Biochemist: The target is a SET domain-containing protein, or possibly one domain of it, with this sequence: MPELRVDSSPIAGRGLFAVESLPAGTVVLRPEAPVHETGPVNHACDPNLGWAGDALVALRDVAAGEELVVDYAMSTADPDWFLRCHCPSYRCRQMVEGTDWRIPQLQARYAGHWAPEVQRLVDSG

The starting design is a 91-residue minibinder: VPPFADASNLENFSEEEKRELVDMILDEFFSRYGMSYRGLNREKRVKISYEEMEREIDELMRAYGLDPNSRSEVLKDFRDFLLLMVVKYIQ

Predicted complex (target, then binder):
């Protein structure tokens, strides 16, 4: 397991950071509670983490000191849940919703990286 | 200095420049339907088919010098994001 640090985040409150660089595919952590409810991983609409089973893995090489972020839509399908996002990416969706898994462009972008409960919904159409 | 009037080489745009281009294109799209891209909310929807949405987005891309049929992964990703944003708000 890589060395990680919780520190103040320009995104929101506290965030999770890589201490050293992480190669793509590195298993970062196995959350025991929903990330959109408990953190410490913040949301971003251009994430560097995605799901592999119950684990969050690096989707690409992550630089030392870089904040680790996940798209919360990958792991929630609650139609009443939403988040107003202000991330700096041009891909910021502004409104991130529990129905976002239905969006074909996200299904393609996050193929293989949905949390198991959401993957079942993506597979059923 | 205004890269947005002729954005034929998106690969050289910074994240901020891409965001500004997205804002311009989508604000123009949503304004056609009495909506504001910066003030989107969960209650309003655009009454448009998916195919009509694609045509309008492709027209807007062309107006900004972007080829909607490009083989470039950067342009494909950019177009996918524009469509993604509109599909959240269509009926």

How does it sit?

Structural biologist: Its first helix lies against target Tyr90, a loop reaches target Gln94 and Glu97, and its third helix runs from target Tyr90 across Arg93 to Ile103 and Gln105. Every structure and outcome here is computed, with no experiment behind it.

Biochemist: Take aspartate in place of binder Phe81 and tryptophan in place of Lys88. Phe81 rests against target Tyr90, Arg91 and Cys92, while Lys88 salt-bridges target Glu97 and Asp100 and hydrogen-bonds to the Met95 backbone. Does this impair binding?

Structural biologist: Yes, predicted binding is severely impaired. Asp81 pairs with target Arg91 and Arg109, and Trp88 hydrogen-bonds to Glu97. These links apparently cannot make up for the lost ring and lysine, though either replacement could be responsible.

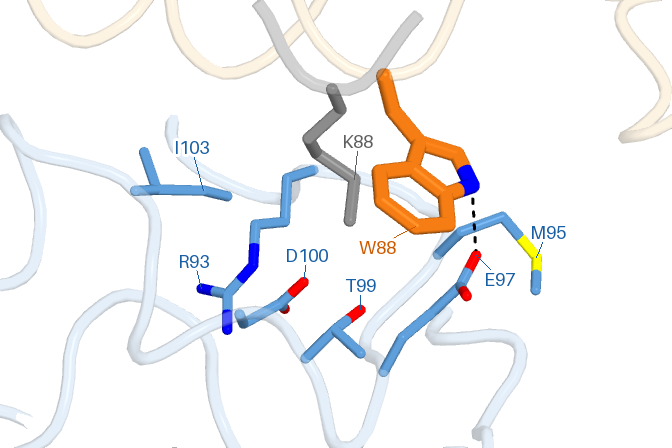
Tryptophan in place of binder Lys88 near target Glu97 and Asp100, with the old side chain gray, the new orange and target residues blue. Throughout, dashed lines are the polar contacts of just the one model drawn; the text goes by what most predictions agree on, which may be fewer bonds.

Biochemist: Do histidine in place of Lys18, which touches target Tyr90, and lysine in place of Met85, which touches target Arg93, improve complementarity?

Structural biologist: No, modelled binding worsens greatly. His18 keeps its contact, but Lys85 only grazes the target. Methionine can lie along an arginine's hydrocarbon stem, whereas lysine brings a like charge, a plausible cost.

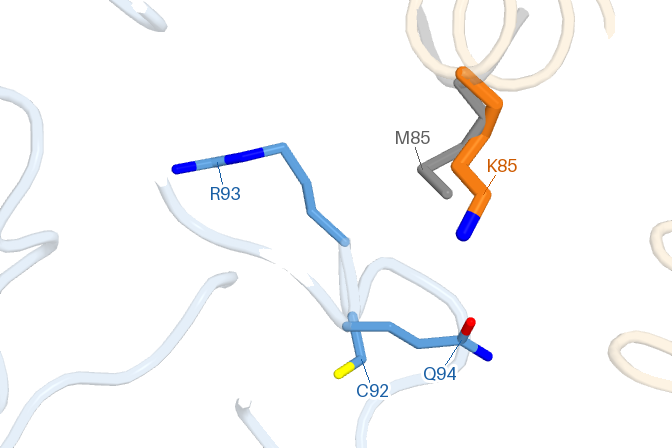
Lysine in place of binder Met85 beside target Cys92, Arg93 and Gln94.

Biochemist: How is recognition affected by phenylalanine in place of Glu15, which hydrogen-bonds to the target's Tyr90 backbone, and asparagine in place of the salt-bridging Lys88?

Structural biologist: Predicted recognition suffers. Phe15 lies over target Pro88, Ser89 and Tyr90. Asn88 hydrogen-bonds to target Asp100 but cannot form salt bridges, and binder Phe81 loses Tyr90 and Cys92. Both changes may contribute.

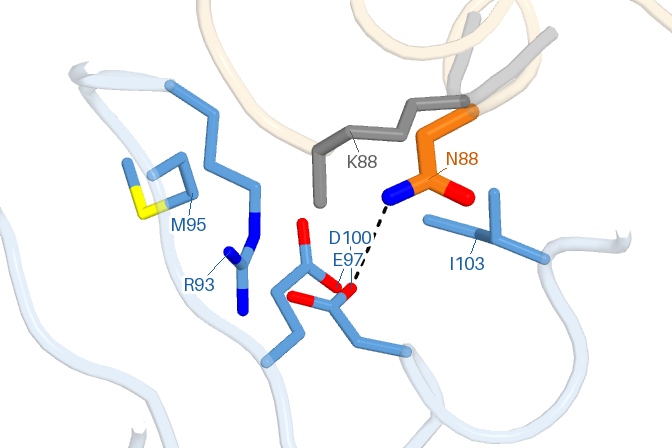
Asparagine in place of binder Lys88 near target Asp100 and Ile103.

Biochemist: Classify the effect on binding of lysine in place of Arg38, which skims target Gln94, with tyrosine in place of Lys88, the partner of the target's acids.

Structural biologist: Essentially unchanged, in the prediction. Lys38 makes no lasting contact and Tyr88 merely brushes target Glu97. Binder Arg19 gains a hydrogen bond to the target's Tyr90 backbone and Phe81 reaches Arg93. The salt bridges at 88 are evidently not indispensable.

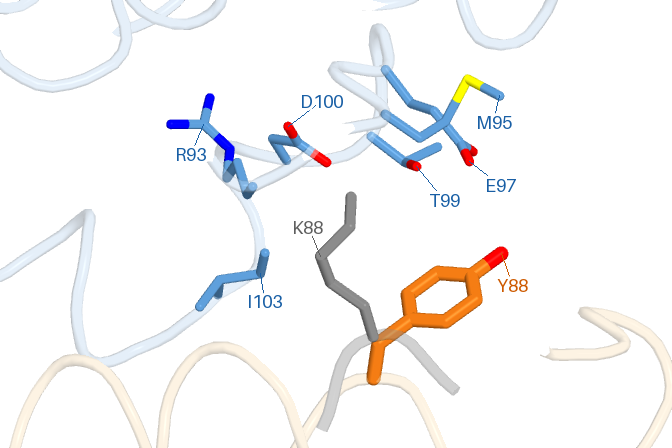
Tyrosine in place of binder Lys88 near target Glu97 and Asp100.

Biochemist: Is leucine in place of Asp80, which touches target Gln105, with valine in place of the salt-bridging Lys88, an upgrade or a downgrade?

Structural biologist: A large predicted downgrade. Leu80 still meets Gln105, while Val88 keeps only target Ile103. Lost salt bridges alone cannot explain it, given the tyrosine variant. Valine's poor fit to helices, or a greasy leucine beside polar Gln105, may matter.

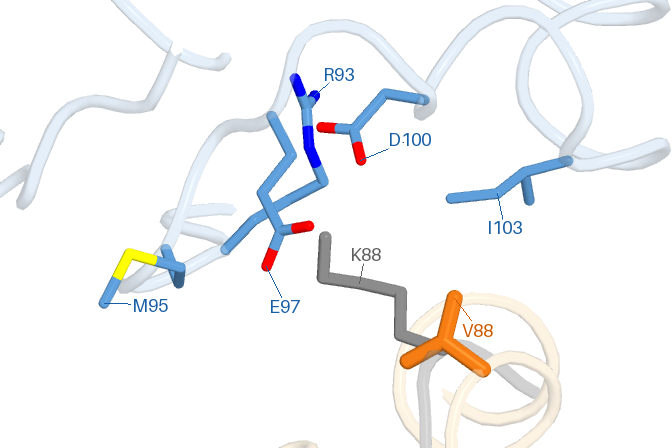
Valine in place of binder Lys88 near target Ile103.

Biochemist: Arg19 and Phe78 both touch target Tyr90. Do serine in place of Arg19 and tryptophan in place of Phe78 impair binding?

Structural biologist: No, predicted binding is left about intact. Both keep that contact, so Tyr90 seems to accept neighbours of varied size. New salt bridges from binder Asp77 may offset hydrogen bonds lost elsewhere.

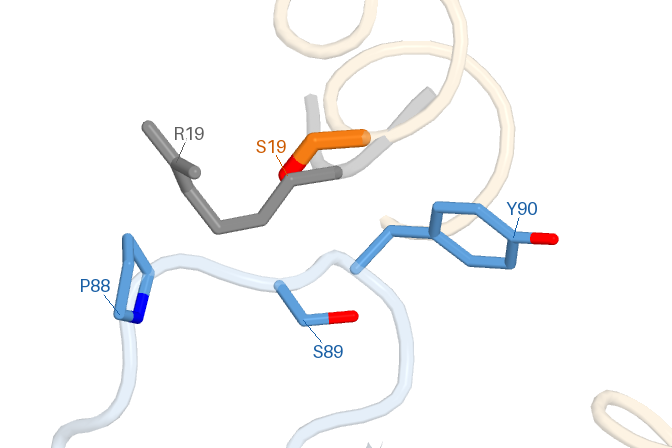
Serine in place of binder Arg19 beside target Pro88, Ser89 and Tyr90.

Biochemist: Asp77 makes a backbone hydrogen bond to target Arg91, and Phe81 covers target Tyr90 through Cys92. Do glutamate in place of Asp77 and arginine in place of Phe81 improve complementarity?

Structural biologist: No, computed binding is far worse. Glu77 salt-bridges Arg91, and Arg81 hydrogen-bonds to the backbone of Tyr90 and Cys92. Holding a positive charge against Arg91 may cost more than those bonds return.

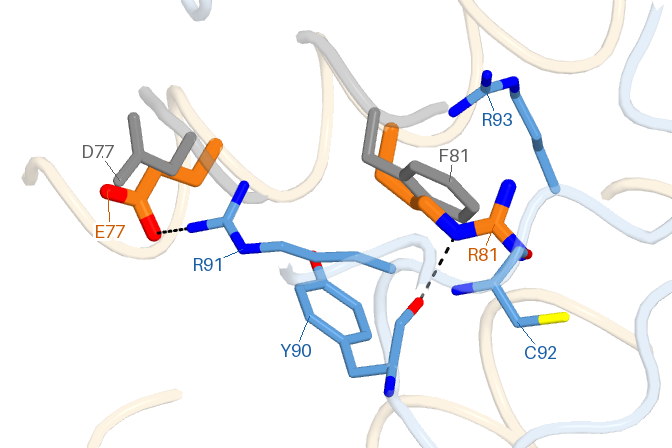
Glutamate in place of binder Asp77 and arginine in place of Phe81 beside target Tyr90 and Arg91.

Biochemist: What happens to recognition with tyrosine in place of Lys18, beside target Tyr90, and tryptophan in place of Lys88, between the target's acids?

Structural biologist: It suffers badly in the model. Tyr18 adds a hydrogen bond to target Arg91, but Trp88 leans on Arg93 and leaves the acids. Both variants with Trp88 fare poorly, hinting that it is too bulky, though neither isolates it.

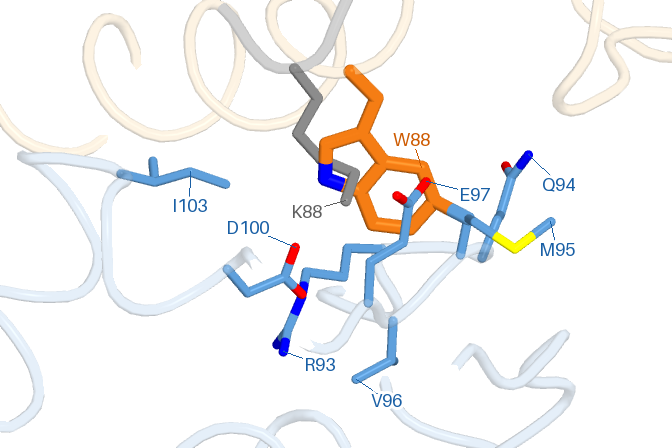
Tryptophan in place of binder Lys88 near target Arg93, Glu97 and Asp100.

Biochemist: Classify lysine in place of Arg19, which touches target Tyr90, with leucine in place of binder Ile90, which has no lasting target contact.

Structural biologist: Predicted binding increases, and this becomes the running best, carrying both replacements forward. Lys19 stays on Tyr90 and Leu90 stays off the target. Binder Leu40 gains backbone hydrogen bonds to target Arg84 and Gln94, although some others disappear. Perhaps the binder seats differently; neither replacement can take sole credit.

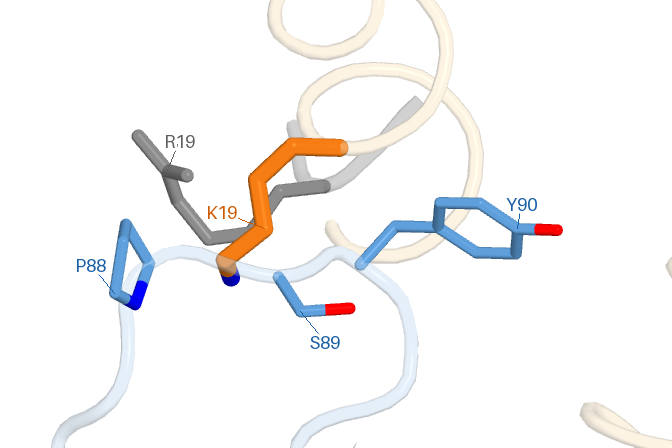
Lysine in place of binder Arg19 beside target Pro88, Ser89 and Tyr90.

Biochemist: Gly39 skims target Arg84 and Gln94, while binder Leu84 nestles among target Arg93, Ile103, Gln105 and Leu106. Are arginine in place of Gly39 and glycine in place of Leu84 an upgrade or a downgrade?

Structural biologist: Neither; a predicted sideways move. Gly84 gives up most of that packing, while Arg39 lies against target Arg84 despite their like charges and binder Asn41 hydrogen-bonds to it. The loop may be compensating.

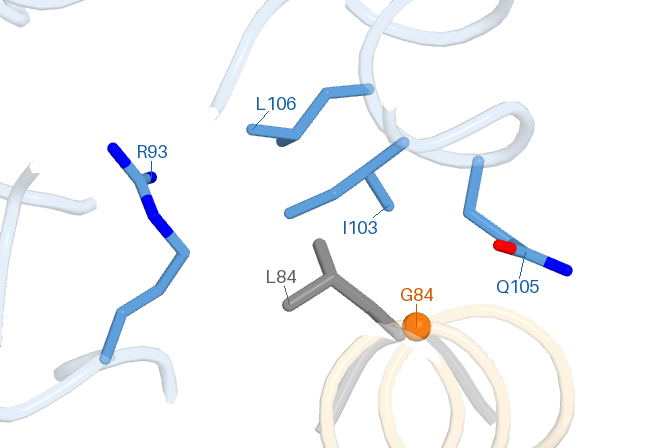
Glycine in place of binder Leu84 facing target Arg93, Ile103, Gln105 and Leu106.

Biochemist: Do threonine in place of Leu40, whose backbone bonds to target Arg84 and Gln94, and phenylalanine in place of the nestled binder Leu84 impair binding?

Structural biologist: Yes, heavily, by prediction. Phe84 keeps leucine's partners, but Thr40 loses its backbone bonds and binder Val22 leaves target Tyr90. The larger ring might shift the binder, or threonine might reshape the loop.

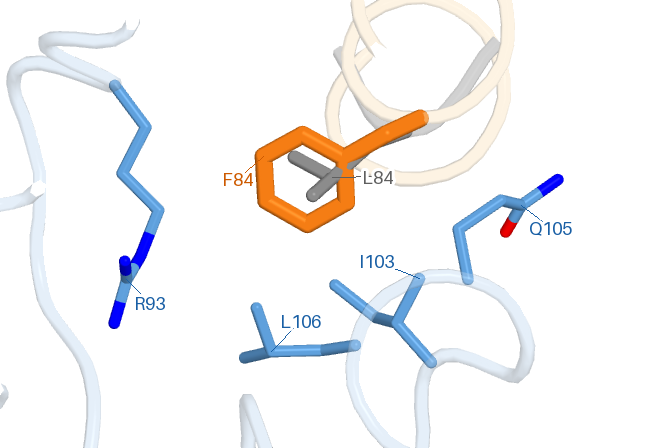
Phenylalanine in place of binder Leu84 among target Arg93, Ile103, Gln105 and Leu106.

Biochemist: Met85 rests on target Arg93, and Lys88 bridges the acids while touching target Arg93, Met95 and Ile103. Do leucine in place of Met85 and arginine in place of Lys88 improve complementarity?

Structural biologist: No, predicted binding worsens sharply. Leu85 still touches Arg93, and Arg88 keeps the salt bridges but loses Ile103. Binder Tyr37 and Leu40 each give up a backbone bond. Shape seems to matter as well as charge.

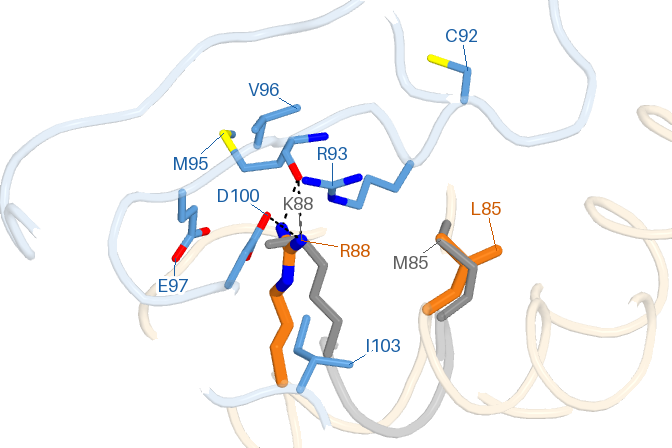
Leucine in place of binder Met85 and arginine in place of Lys88 near target Arg93, Glu97 and Asp100.

Biochemist: Asp80 now only grazes target Gln105, and Val87 brushes target Ile103 through Gln105. How do serine in place of Asp80 and alanine in place of Val87 affect recognition?

Structural biologist: Modelled recognition suffers. Ser80 grazes Gln105 as before, Ala87 loses touch, and binder Leu40 lets go of the target. Alanine may be too short to support this edge.

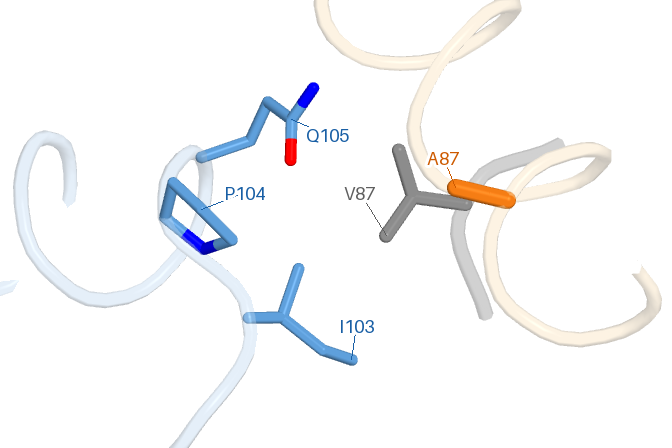
Alanine in place of binder Val87 opposite target Ile103, Pro104 and Gln105.

Biochemist: Classify threonine in place of Gly39, which skims target Arg84 and Gln94, with tyrosine in place of Leu83, which brushes target Gln105.

Structural biologist: Predicted binding is about unchanged. Tyr83 settles against Gln105, but Thr39 makes no lasting contact and binder Leu40 loses its hold. Gain and loss may cancel.

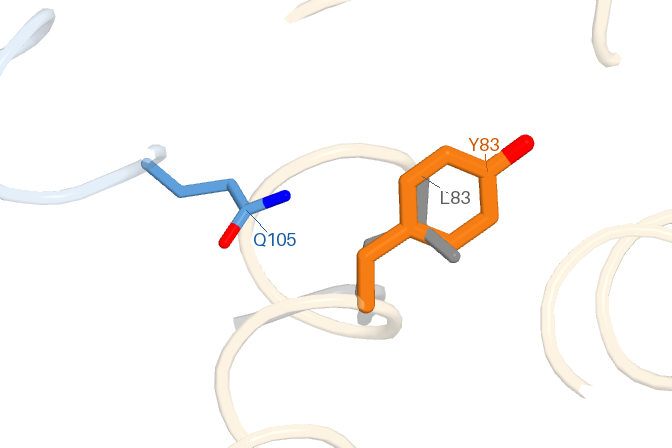
Tyrosine in place of binder Leu83 beside target Gln105.

Biochemist: Is serine in place of Asp80, just touching target Gln105, with glycine in place of Val86, off the interface, an upgrade or a downgrade?

Structural biologist: A predicted upgrade, and the new running best, with both replacements kept. Neither gains a contact, but binder Arg42 reaches target Phe82 and Met95, and Val87 settles on Ile103. The effect looks indirect. Since Ser80 also accompanies Ala87 in a poorer variant, the difference between those two lies at positions 86 and 87.

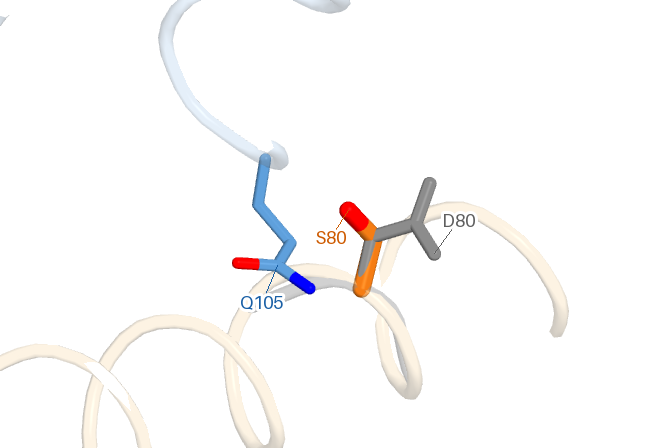
Serine in place of binder Asp80 near target Gln105.

Biochemist: Binder Leu84 and Lys88 both touch target Arg93 and Ile103. Does arginine in place of each impair binding?

Structural biologist: Yes, predicted binding falls a long way. Binder Arg88 keeps the salt bridges, but binder Arg84 hardly reaches target Ile103 and Gln105. Since glycine is tolerated there, bulk or charge near target Arg93 is a likelier problem than lost packing.

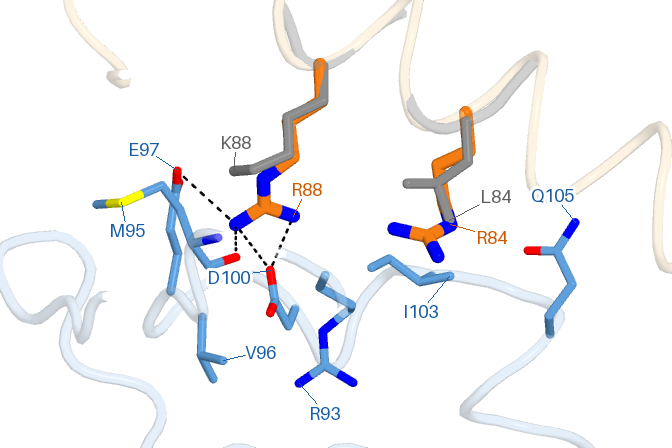
Arginine in place of binder Leu84 and Lys88 near target Arg93, Glu97 and Ile103, with the old binder laid onto the new pose.

Biochemist: Do asparagine in place of Asp77, now salt-bridged to target Arg91, and glycine in place of Met85, against target Arg93, improve complementarity?

Structural biologist: No, predicted binding is much worse, and the binder cannot be placed reliably, so its contacts are unknown. Removing a charge and a packing side chain, while perhaps loosening the helix, could explain it.

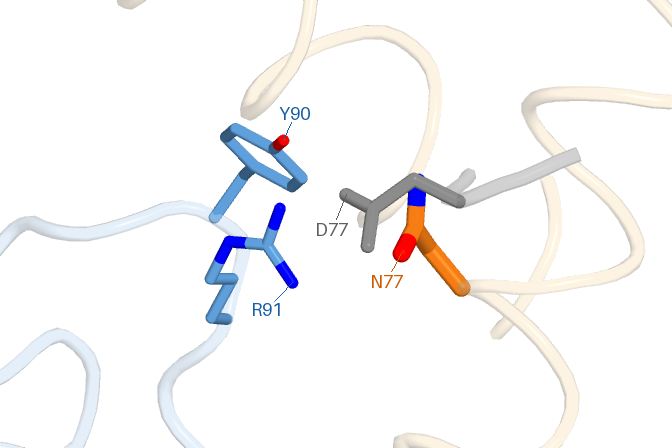
Asparagine in place of binder Asp77 near target Tyr90 and Arg91, with the variant laid onto the earlier design's pose.

Biochemist: Neither Ser8 nor Val74 keeps contact with the target. How does alanine in place of each affect recognition?

Structural biologist: Predicted recognition looks essentially the same. Both alanines stay clear of the target, which is probably why.

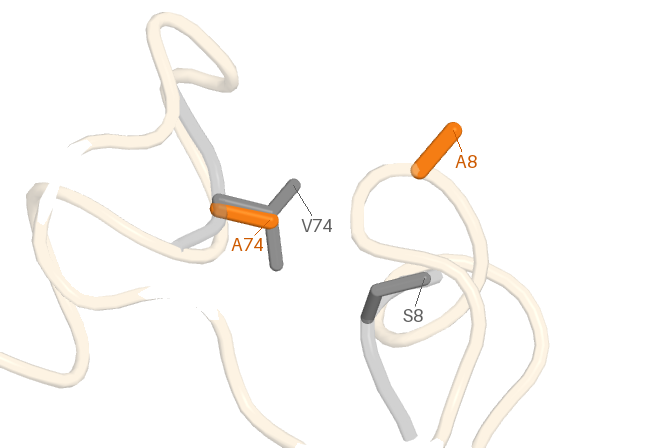
Alanine in place of binder Ser8 and Val74, with the old binder laid onto the new pose and no target residue close enough to draw.

Biochemist: Classify phenylalanine in place of Tyr37, whose backbone bonds to target Gln94, with serine in place of Phe81, which covers target Tyr90 through Cys92.

Structural biologist: About unchanged, as computed. Phe37 keeps the bond, which needs no hydroxyl. Ser81 touches Tyr90 and hydrogen-bonds to target Arg109, while binder Asp77 also engages Tyr90. Position 81 seems to accept a small neutral residue more readily than a charged one.

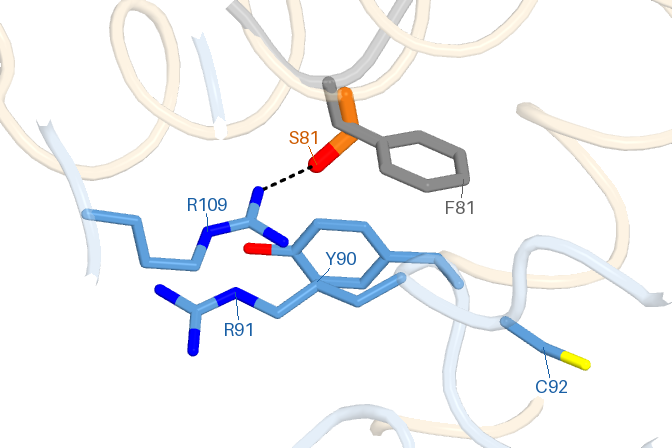
Serine in place of binder Phe81 near target Tyr90, Arg91, Cys92 and Arg109.

Biochemist: Which design is best overall?

Structural biologist: The one with lysine in place of Arg19, serine in place of Asp80, glycine in place of Val86 and leucine in place of Ile90. It is predicted to bind far better than the start, with a confidently modelled interface: VPPFADASNLENFSEEEKKELVDMILDEFFSRYGMSYRGLNREKRVKISYEEMEREIDELMRAYGLDPNSRSEVLKDFRSFLLLMGVKYLQ

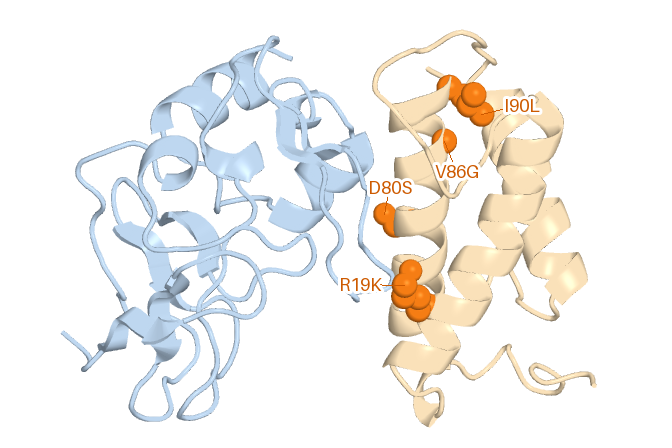
The final complex, with the target pale blue, the binder pale orange and side chains that differ from the start as orange spheres.

Biochemist: What does this target want from a binder?

Structural biologist: The predictions favor surrounding target Tyr90 with binder Glu15, Lys18, Lys19, Val22 and Phe81, with acidic Asp77 beside target Arg91. They favor a loop whose backbone, at Tyr37 and Leu40, bonds to target Gln94 and Arg84, and whose Arg42 pairs with target Glu97. Along the third helix, they favor nonpolar Leu84, Met85 and Val87 against the patch spanning target Arg93 and Ile103, slender, positive Lys88 reaching target Glu97 and Asp100, and Tyr89 bonding to the target's backbone.

They disfavor charge at binder position 81, larger residues at 84, replacing Met85, and most alternatives to Lys88, although tyrosine there, serine at 81 and glycine at 84 appear in tolerated variants. Because replacements come in pairs, these preferences are inferences. Both predicted gains pair a modest change at the interface with one away from it, and appear to work through how the rest of the binder sits.